Interviewer: The target is an archaeal DUF192 domain-containing protein: MIRCNGKLISEKERYCKNIFSQAHGLMFRSRQNLVMVFPTERKISLHMWFVFFPIDVLVVDASMKIVEIKKNFKPWTLWKSSVRGKYVIELAIQGKYEIGEKIKIIKSSSQGTF

The starting binder is a nanobody: QVQLVETGGGLVQPGGSLRLSCTASGFTFDNYYDNWVRQAPGKGLEWLSLISYDSSIISYADSVKGRFTISRDNAKNTLYLQMNSLQPDDTAVYFCARVPAFRLLESPGESLHWGQGTQVTVSS

Backbone model:
């Protein structure tokens, strides 16, 4: 579950920490939300090949703050962030969020090793 | 310089078959998916099939499953699409595309690459 300034933006999402578990990501999947978790902050380059629905992309820093937003990232395109992030949140349903807002990730009891 | 070149398109009668080829050159990495995509007149892009470099992962769109077969010959750096039972709504420009296996791009040399396309026309 993910909240942005207290507002629910994702109830259930996939977490991708390992390169091999990220091989498909949202590729060939129905609409769902996804979080990429990086060991350190980095610039982000993403492609939307085989993701058949548009998404909103939130780039989140180590302080859990939104630092960049790509709205309506369409299938068959490529996008590159201007800033570094520690988390990338991909949302299949368009929402309202702004740069500088705080993200809260509410973990389940079986969160894994990220 | 990366290049993808499609060949084998043409005019065919309904129920007929065609085999498309896509020859790649200039690539320096092995972790990618090769794809067939088509664009019918006045329509958007439609993904058809993918194959991994070692052919261990193969997938098809429902619209072509059972009629189309993707394959590759790595010694010739060539991707194939065998198209059987062709119908008029299969009329399109067919593209091959080489795409990094991960949605997150790690290296400067990783990019999306497209061919120029080959026309397939199914008409009686």
């Amino acid at each position: 579950m993910i909240r942005c300034n207290g507002k629910l933006i994702s109830e259930k999402e996939r977490y991708c920490k390992n390169i091999f578990s990220q091989a498909h990501g949202l590729m060939f999947r129905s609409r769902q939300n996804l979080v990429m978790v990086f060991p350190t902050e980095r610039k982000i380059s993403l492609h939307m090949w085989f993701v058949f629905f548009p998404i909103d992309v939130l780039v989140v820093d180590a302080s859990m703050k939104i630092v960049e937003i790509k709205k309506n990232f369409k299938p068959w395109t490529l996008w590159k962030s201007s800033v570094r992030g520690k988390y990338v949140i991909e949302l299949a349903i368009q929402g309202k969020y702004e740069i500088g807002e705080k993200i809260k990730i509410i973990k389940s009891s079986s969160q894994g090793t990220f | 310089q990366v290049q993808l070149v499609e060949t084998g398109g043409g005019l065919v009668q309904p129920g007929g078959s065609l085999r498309l080829s896509c020859t790649a050159s200039g690539f320096t990495f092995d972790n990618y998916y090769d794809n067939w995509v088509r664009q019918a007149p006045g329509k958007g892009l439609e993904w058809l099939s993918l194959i991994s470099y070692d052919s261990s992962i193969i997938s098809y769109a429902d619209s072509v499953k059972g009629r189309f077969t993707i394959s590759r010959d790595n010694a010739k750096n060539t991707l194939y699409l065998q198209m059987n039972s062709l119908q008029p709504d299969d009329t399109a420009v067919y593209f091959c595309a080489r795409v990094p296996a991960f949605r997150l791009l790690e290296s400067p040399g990783e990019s999306l690459h497209w061919g120029q396309g080959t026309q397939v026309t199914v008409s009686s």

Where do they meet?

Designer: The nanobody's framework covers an aromatic patch made of target Phe28, Trp49, Phe50 and Trp76. Its CDR3 loop runs along the target strand carrying Ser45 and His47 and reaches target Arg42 and Glu90. Numbering is sequential along each chain and follows no antibody scheme. All structures and binding outcomes here are predicted rather than measured.

Interviewer: Is there any binding benefit from asparagine in place of the binder's Arg103, with isoleucine in place of Leu105?

Designer: Arg103 forms a salt bridge with target Glu90 and hydrogen-bonds to target His47, while Leu105 pairs its backbone with target Ser45. No benefit is predicted; the pair is a liability. The candidate has no reliable pose, so losing the salt bridge is only one possible cause.

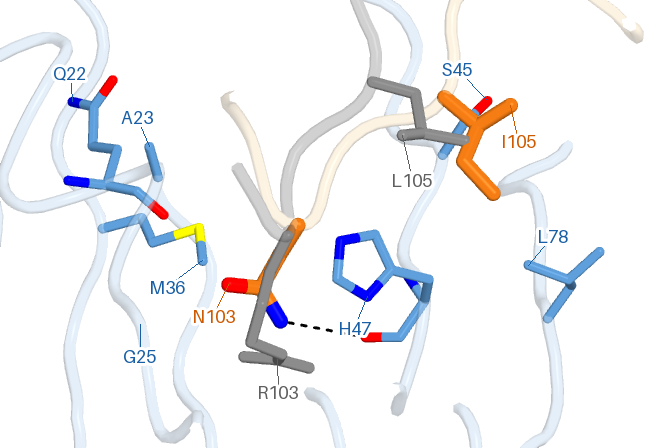
Asparagine and isoleucine replace Arg103 and Leu105 near target Ser45, His47 and Leu78, with old side chains gray, new ones orange and target residues blue. Only one of the repeated predictions is pictured each time, with dashes for its possible hydrogen bonds; a bond that most other predictions lack is treated as absent in the text.

Interviewer: Does tyrosine in place of Arg103, with valine in place of Leu104, leave binding better or worse?

Designer: Arg103 also lies against target Met27 and Val51, and Leu104 against target Phe38, Arg42 and Leu46. Predicted binding is worse, and the placement is uncertain. Tyrosine lacks the positive charge and valine has less reach, so either could be responsible.

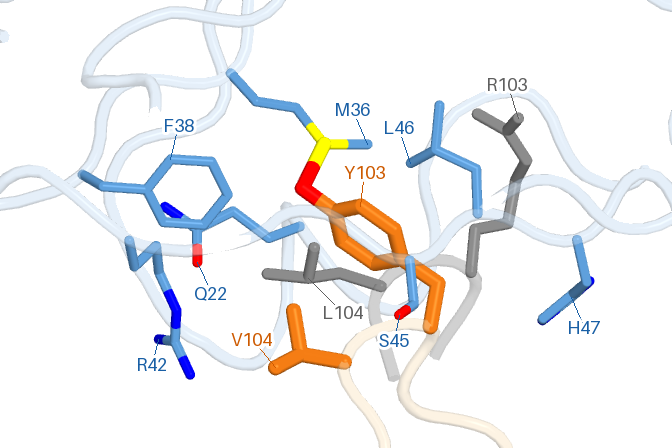
Tyrosine and valine replace Arg103 and Leu104 near target Phe38, Arg42 and His47.

Interviewer: Classify the effect of lysine in place of Asn35, with leucine in place of Pro100.

Designer: Asn35, in CDR1, touches target Phe50, and the Pro100 backbone hydrogen-bonds to target His47. Modelled binding is decreased, with no dependable structure. A charge may sit poorly among aromatic rings, but the two effects can't be separated.

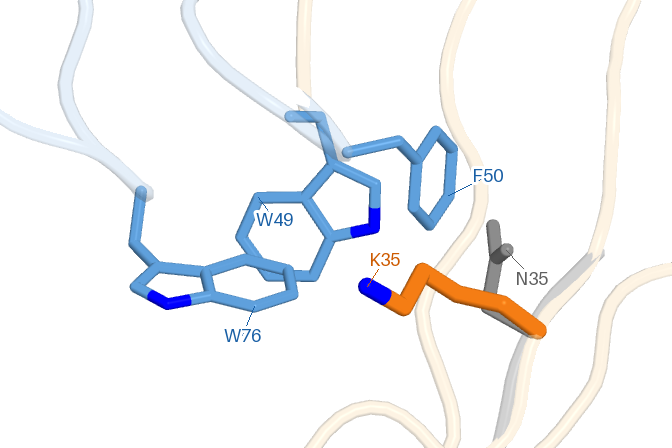
Lysine replaces Asn35, overlaid on the earlier pose beside target Trp49, Phe50 and Trp76.

Interviewer: Any benefit from tyrosine in place of Ala101 and threonine in place of Ser111?

Designer: Both are in CDR3, where Ala101 grazes target Ala23 and Met27 and Ser111 makes no consistent contact. Yes, there is a predicted benefit, and this candidate becomes the parent sequence for further substitutions. Tyr101 only brushes target Met27, as Thr111 does target Leu78, which hardly explains the gain.

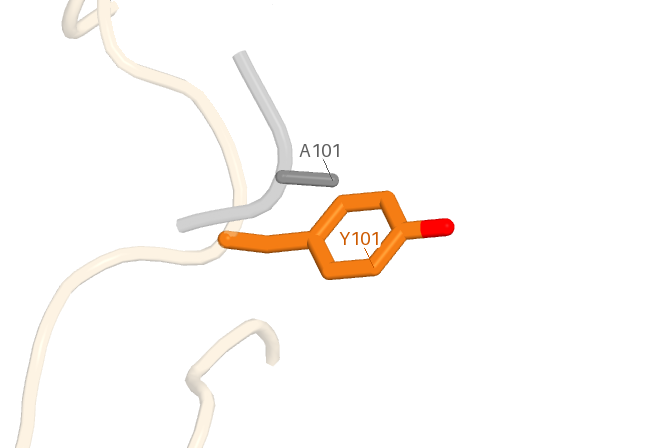
Tyrosine replaces Ala101, with no target residue close enough to show.

Interviewer: Tell me whether methionine in place of Leu104 does better or worse than that parent sequence.

Designer: Leu104 nestles among target Gln22, Phe38, Arg42 and Leu46, with a backbone hydrogen bond to target Ala23. Binding is expected to be worse, and no clear pose emerges. The site may prefer leucine's branched shape to a flexible chain of similar size.

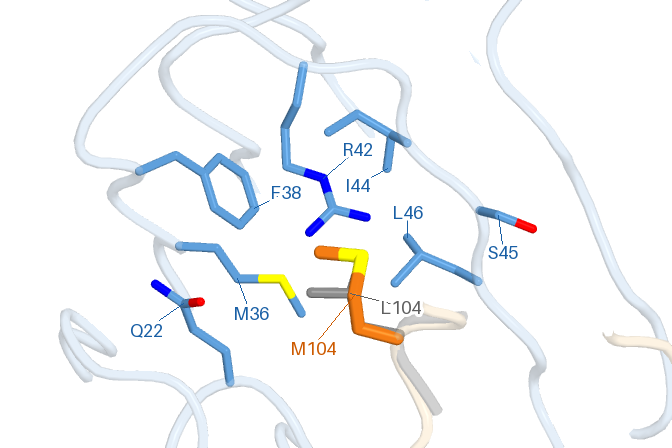
Methionine replaces Leu104 among target Gln22, Phe38, Arg42 and Leu46.

Interviewer: Is binding increased, decreased or unchanged with asparagine in place of Ser52?

Designer: Ser52, in CDR2, has no stable contact with the target. Computed binding is increased, so the substitution joins the parent sequence. Asn52 makes no stable contact either, leaving the improvement unexplained.

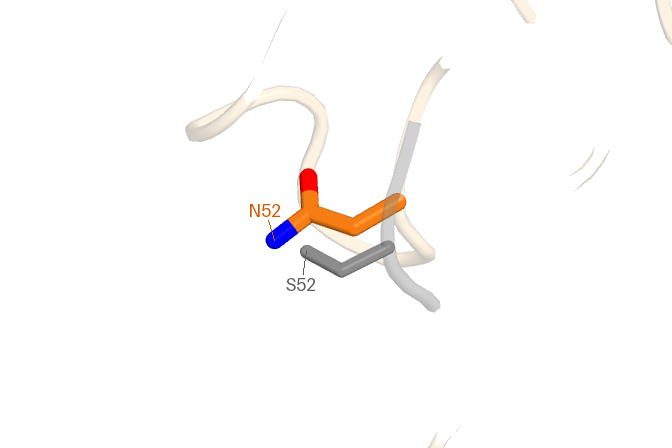
Asparagine replaces Ser52, with no target residue nearby.

Interviewer: Does binding gain anything from glycine in place of Arg103?

Designer: Here Arg103 hydrogen-bonds to the backbones of target Ala23 and His47, touches target Met27 and Val51, and pairs with target Glu90. Nothing is gained; glycine is a large predicted liability. The binder can't be placed reliably, plausibly because removing the side chain sacrifices both packing and charge while loosening the loop.

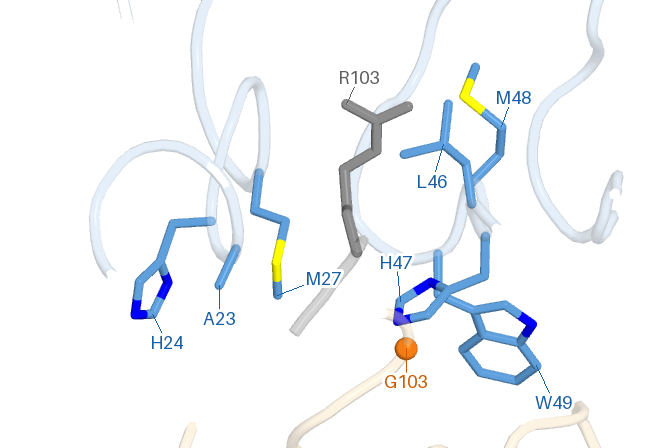
Glycine replaces Arg103, overlaid on the earlier pose near target Ala23, Met27 and His47.

Interviewer: And leucine in place of Arg103, better or worse?

Designer: Arginine offers both a hydrocarbon stem for packing and a charged tip for target Glu90. Leucine is predicted to bind far worse, again without a trustworthy pose. That suggests hydrophobic bulk can't stand in for arginine's reach and charge.

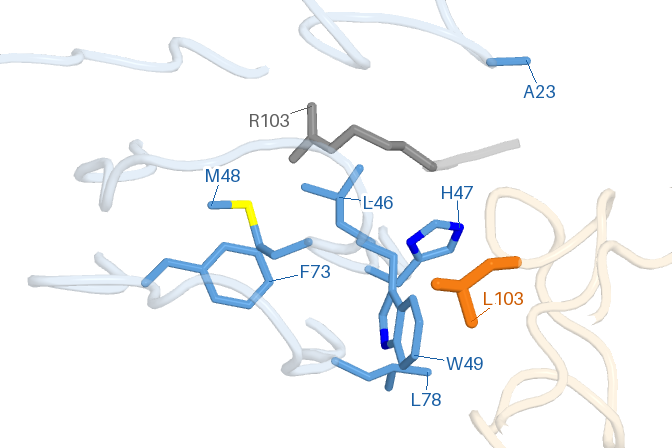
Leucine replaces Arg103, overlaid on the earlier pose near target Leu46, His47 and Met48.

Interviewer: How would you classify alanine in place of Tyr101, with arginine in place of Gly109?

Designer: Tyr101 skims target Met27, and Gly109, also in CDR3, has no regular partner. Predicted binding is increased, and both substitutions enter the parent sequence. Ala101 still skims that methionine and Arg109 finds no steady partner, but framework Val37 now meets target Trp76. The binder may settle a little differently, though neither substitution can take sole credit.

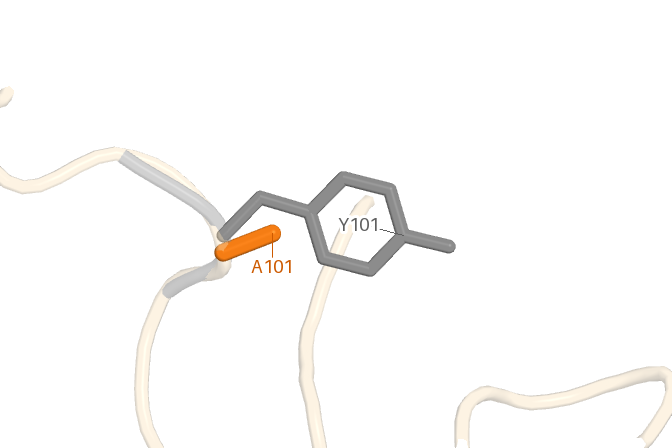
Alanine replaces Tyr101, with no target residue in close range.

Interviewer: Any benefit from tryptophan in place of Asn35 and valine in place of Ala97?

Designer: Both original residues rest against target Trp49, and Asn35 also meets target Phe50. None; the model makes the pair a severe liability and gives no convincing arrangement. Both side chains grow, so crowding against the aromatic patch is a reasonable guess.

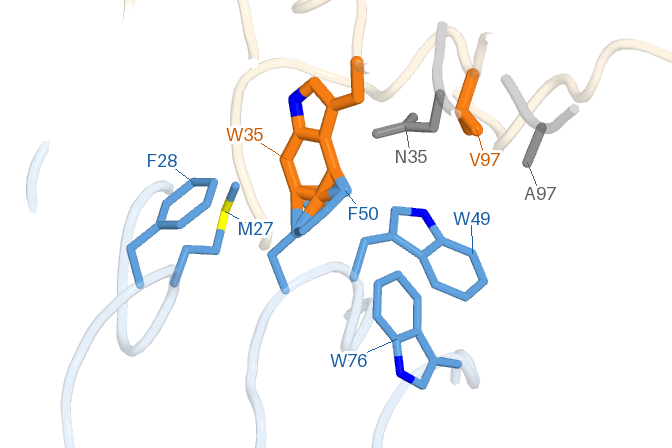
Tryptophan and valine replace Asn35 and Ala97 near target Phe28, Trp49 and Phe50.

Interviewer: Is leucine in place of Pro100, by itself, better or worse than the parent sequence?

Designer: Pro100 sits against target His47 and hydrogen-bonds to it through the backbone. Computed binding is far worse. Leu100 merely grazes target Met27. Binder Tyr33 moves from target Phe50 to target His24 and Phe28, while binder Asn35 and Val37 lose target Trp49. Proline's rigid ring probably holds CDR3 in a shape that aligns the wider interface.

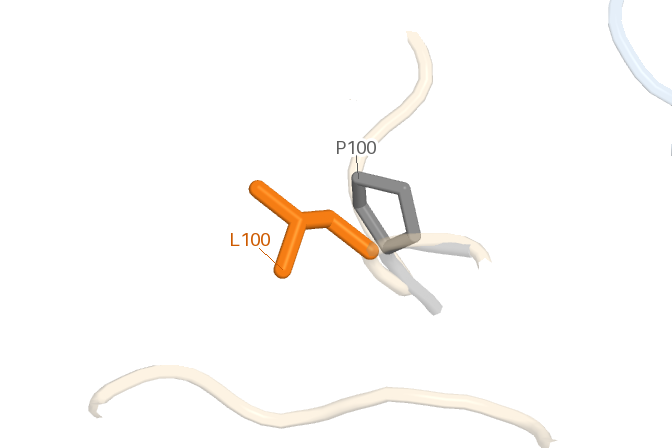
Leucine replaces Pro100, with the old binder overlaid on the new pose and no target residue close enough to draw.

Interviewer: Classify valine in place of both Ala101 and Arg103.

Designer: Ala101 has only glancing contact with target Met27, whereas Arg103 engages target His47 and Glu90. Expected binding is greatly decreased, and the pose is unresolved. The single substitutions at 103 suggest that losing arginine is enough to account for this.

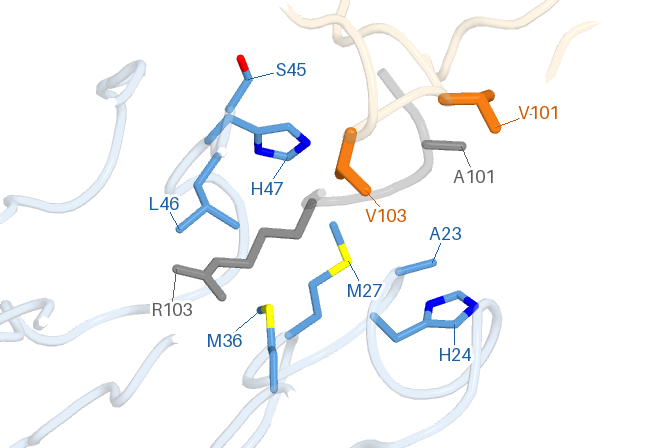
Valines replace Ala101 and Arg103, overlaid on the earlier pose near target Ala23, Met27 and His47.

Interviewer: Is there a benefit from isoleucine in place of Asn35, with methionine in place of Leu112?

Designer: Asn35 touches target Trp49 and Phe50, and Leu112, late in CDR3, contacts target His47, Trp49, Thr77 and Leu78. No, this is a major predicted liability. Ile35 keeps only target Phe50, and Met112 only target Trp49. Binder Tyr33, Val37 and Trp47 also lose aromatic contacts, suggesting that shape matters here as well as hydrophobicity.

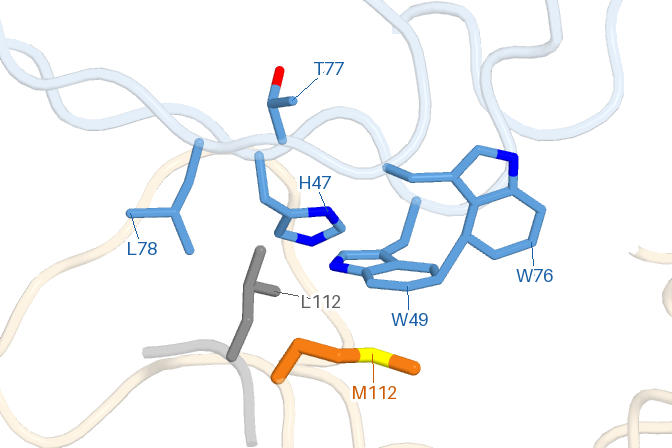
Methionine replaces Leu112 near target His47, Trp49, Thr77 and Leu78.

Interviewer: Better or worse with glutamate in place of Arg103?

Designer: Arg103 supplies the positive partner for target Glu90. Modelled binding is far worse, with no credible pose. Glutamate would bring like charges together, although the neutral replacements imply that losing arginine is costly even without repulsion.

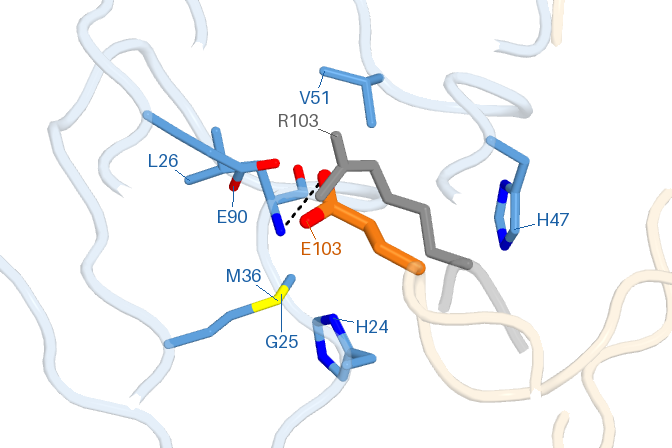
Glutamate replaces Arg103 near target His47, Val51 and Glu90.

Interviewer: Does methionine in place of Phe102 increase binding, decrease it or leave it unchanged?

Designer: Phe102, in CDR3, leans on the target's helical Ala23 and His24, and its backbone hydrogen-bonds to target His47. Predicted binding is decreased. Met102 keeps those contacts, although binder Val37 loses target Trp76. A flat ring may seat the loop better, but the local contacts don't settle it.

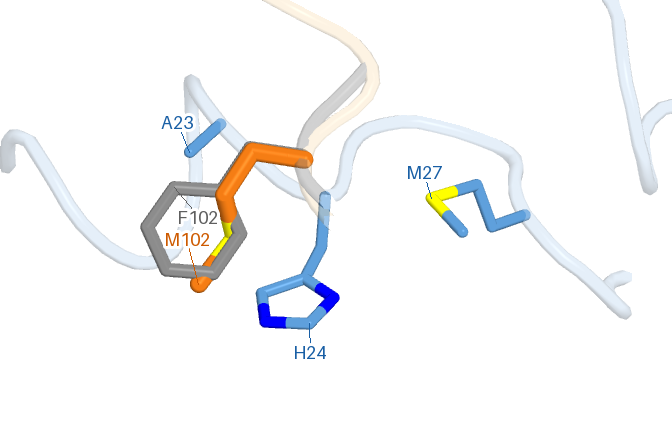
Methionine replaces Phe102 beside target Ala23, His24 and Met27.

Interviewer: Any benefit from proline in place of both Glu106 and Leu112?

Designer: Glu106 forms a salt bridge with target Arg42, and Leu112 lies across target His47, Trp49, Thr77 and Leu78. None is predicted; the penalty is large. Pro106 loses the bridge, and Pro112 retains only target His47 and Trp49. Binder Leu105 and Thr111 gain some packing, but Leu105 loses its hydrogen bond to target Arg42, and binder Pro100 no longer rests against target His47. Lost side-chain contacts and a distorted backbone may both contribute.

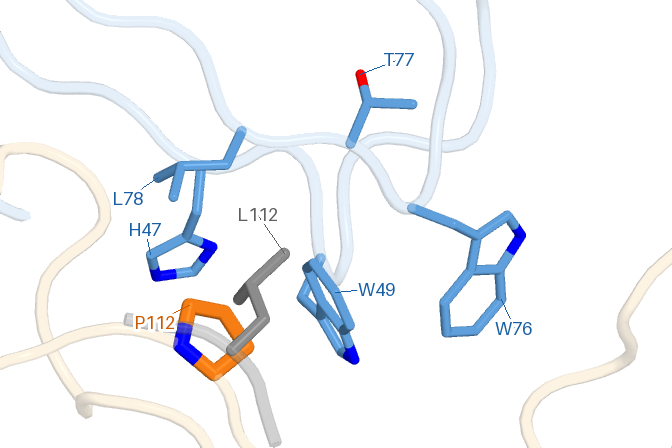
Proline replaces Leu112 near target His47, Trp49, Thr77 and Leu78.

Interviewer: Which candidate ranks highest overall?

Designer: The one that differs from the start by asparagine in place of Ser52, arginine in place of Gly109 and threonine in place of Ser111: QVQLVETGGGLVQPGGSLRLSCTASGFTFDNYYDNWVRQAPGKGLEWLSLINYDSSIISYADSVKGRFTISRDNAKNTLYLQMNSLQPDDTAVYFCARVPAFRLLESPRETLHWGQGTQVTVSS

Its predicted binding is far better than the start's, and its interface is modelled with moderate confidence. None of those residues makes firm target contact, so their effect may be indirect.

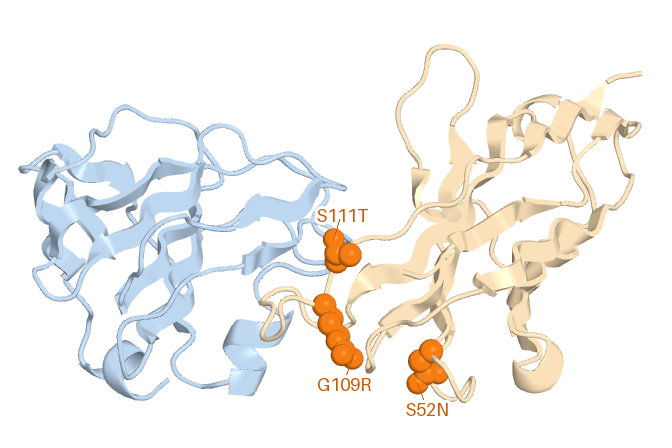
The whole complex shows the target in pale blue and the binder in pale orange, with binder Asn52, Arg109 and Thr111 as orange spheres.

Interviewer: So what does this target want from a binder?

Designer: Most clearly, the predictions favor arginine at binder position 103, long and positive enough to pair with target Glu90, and a rigid proline at 100 beside target His47. They prefer phenylalanine at 102 and leucine at 104 to flexible methionine. Paired substitutions give less direct support for compact residues at 35 and 97, leucines at 105 and 112, and glutamate at 106 facing target Arg42. The binder's hydrophobic Val37, Leu45, Trp47 and Trp114 cover the aromatic patch, though no candidate varies them.

The predictions argue against removing or reversing the charge at 103, crowding target Trp49 and Phe50, or putting prolines at 106 and 112 together. They favor preserving the central contacts and varying the residues around them.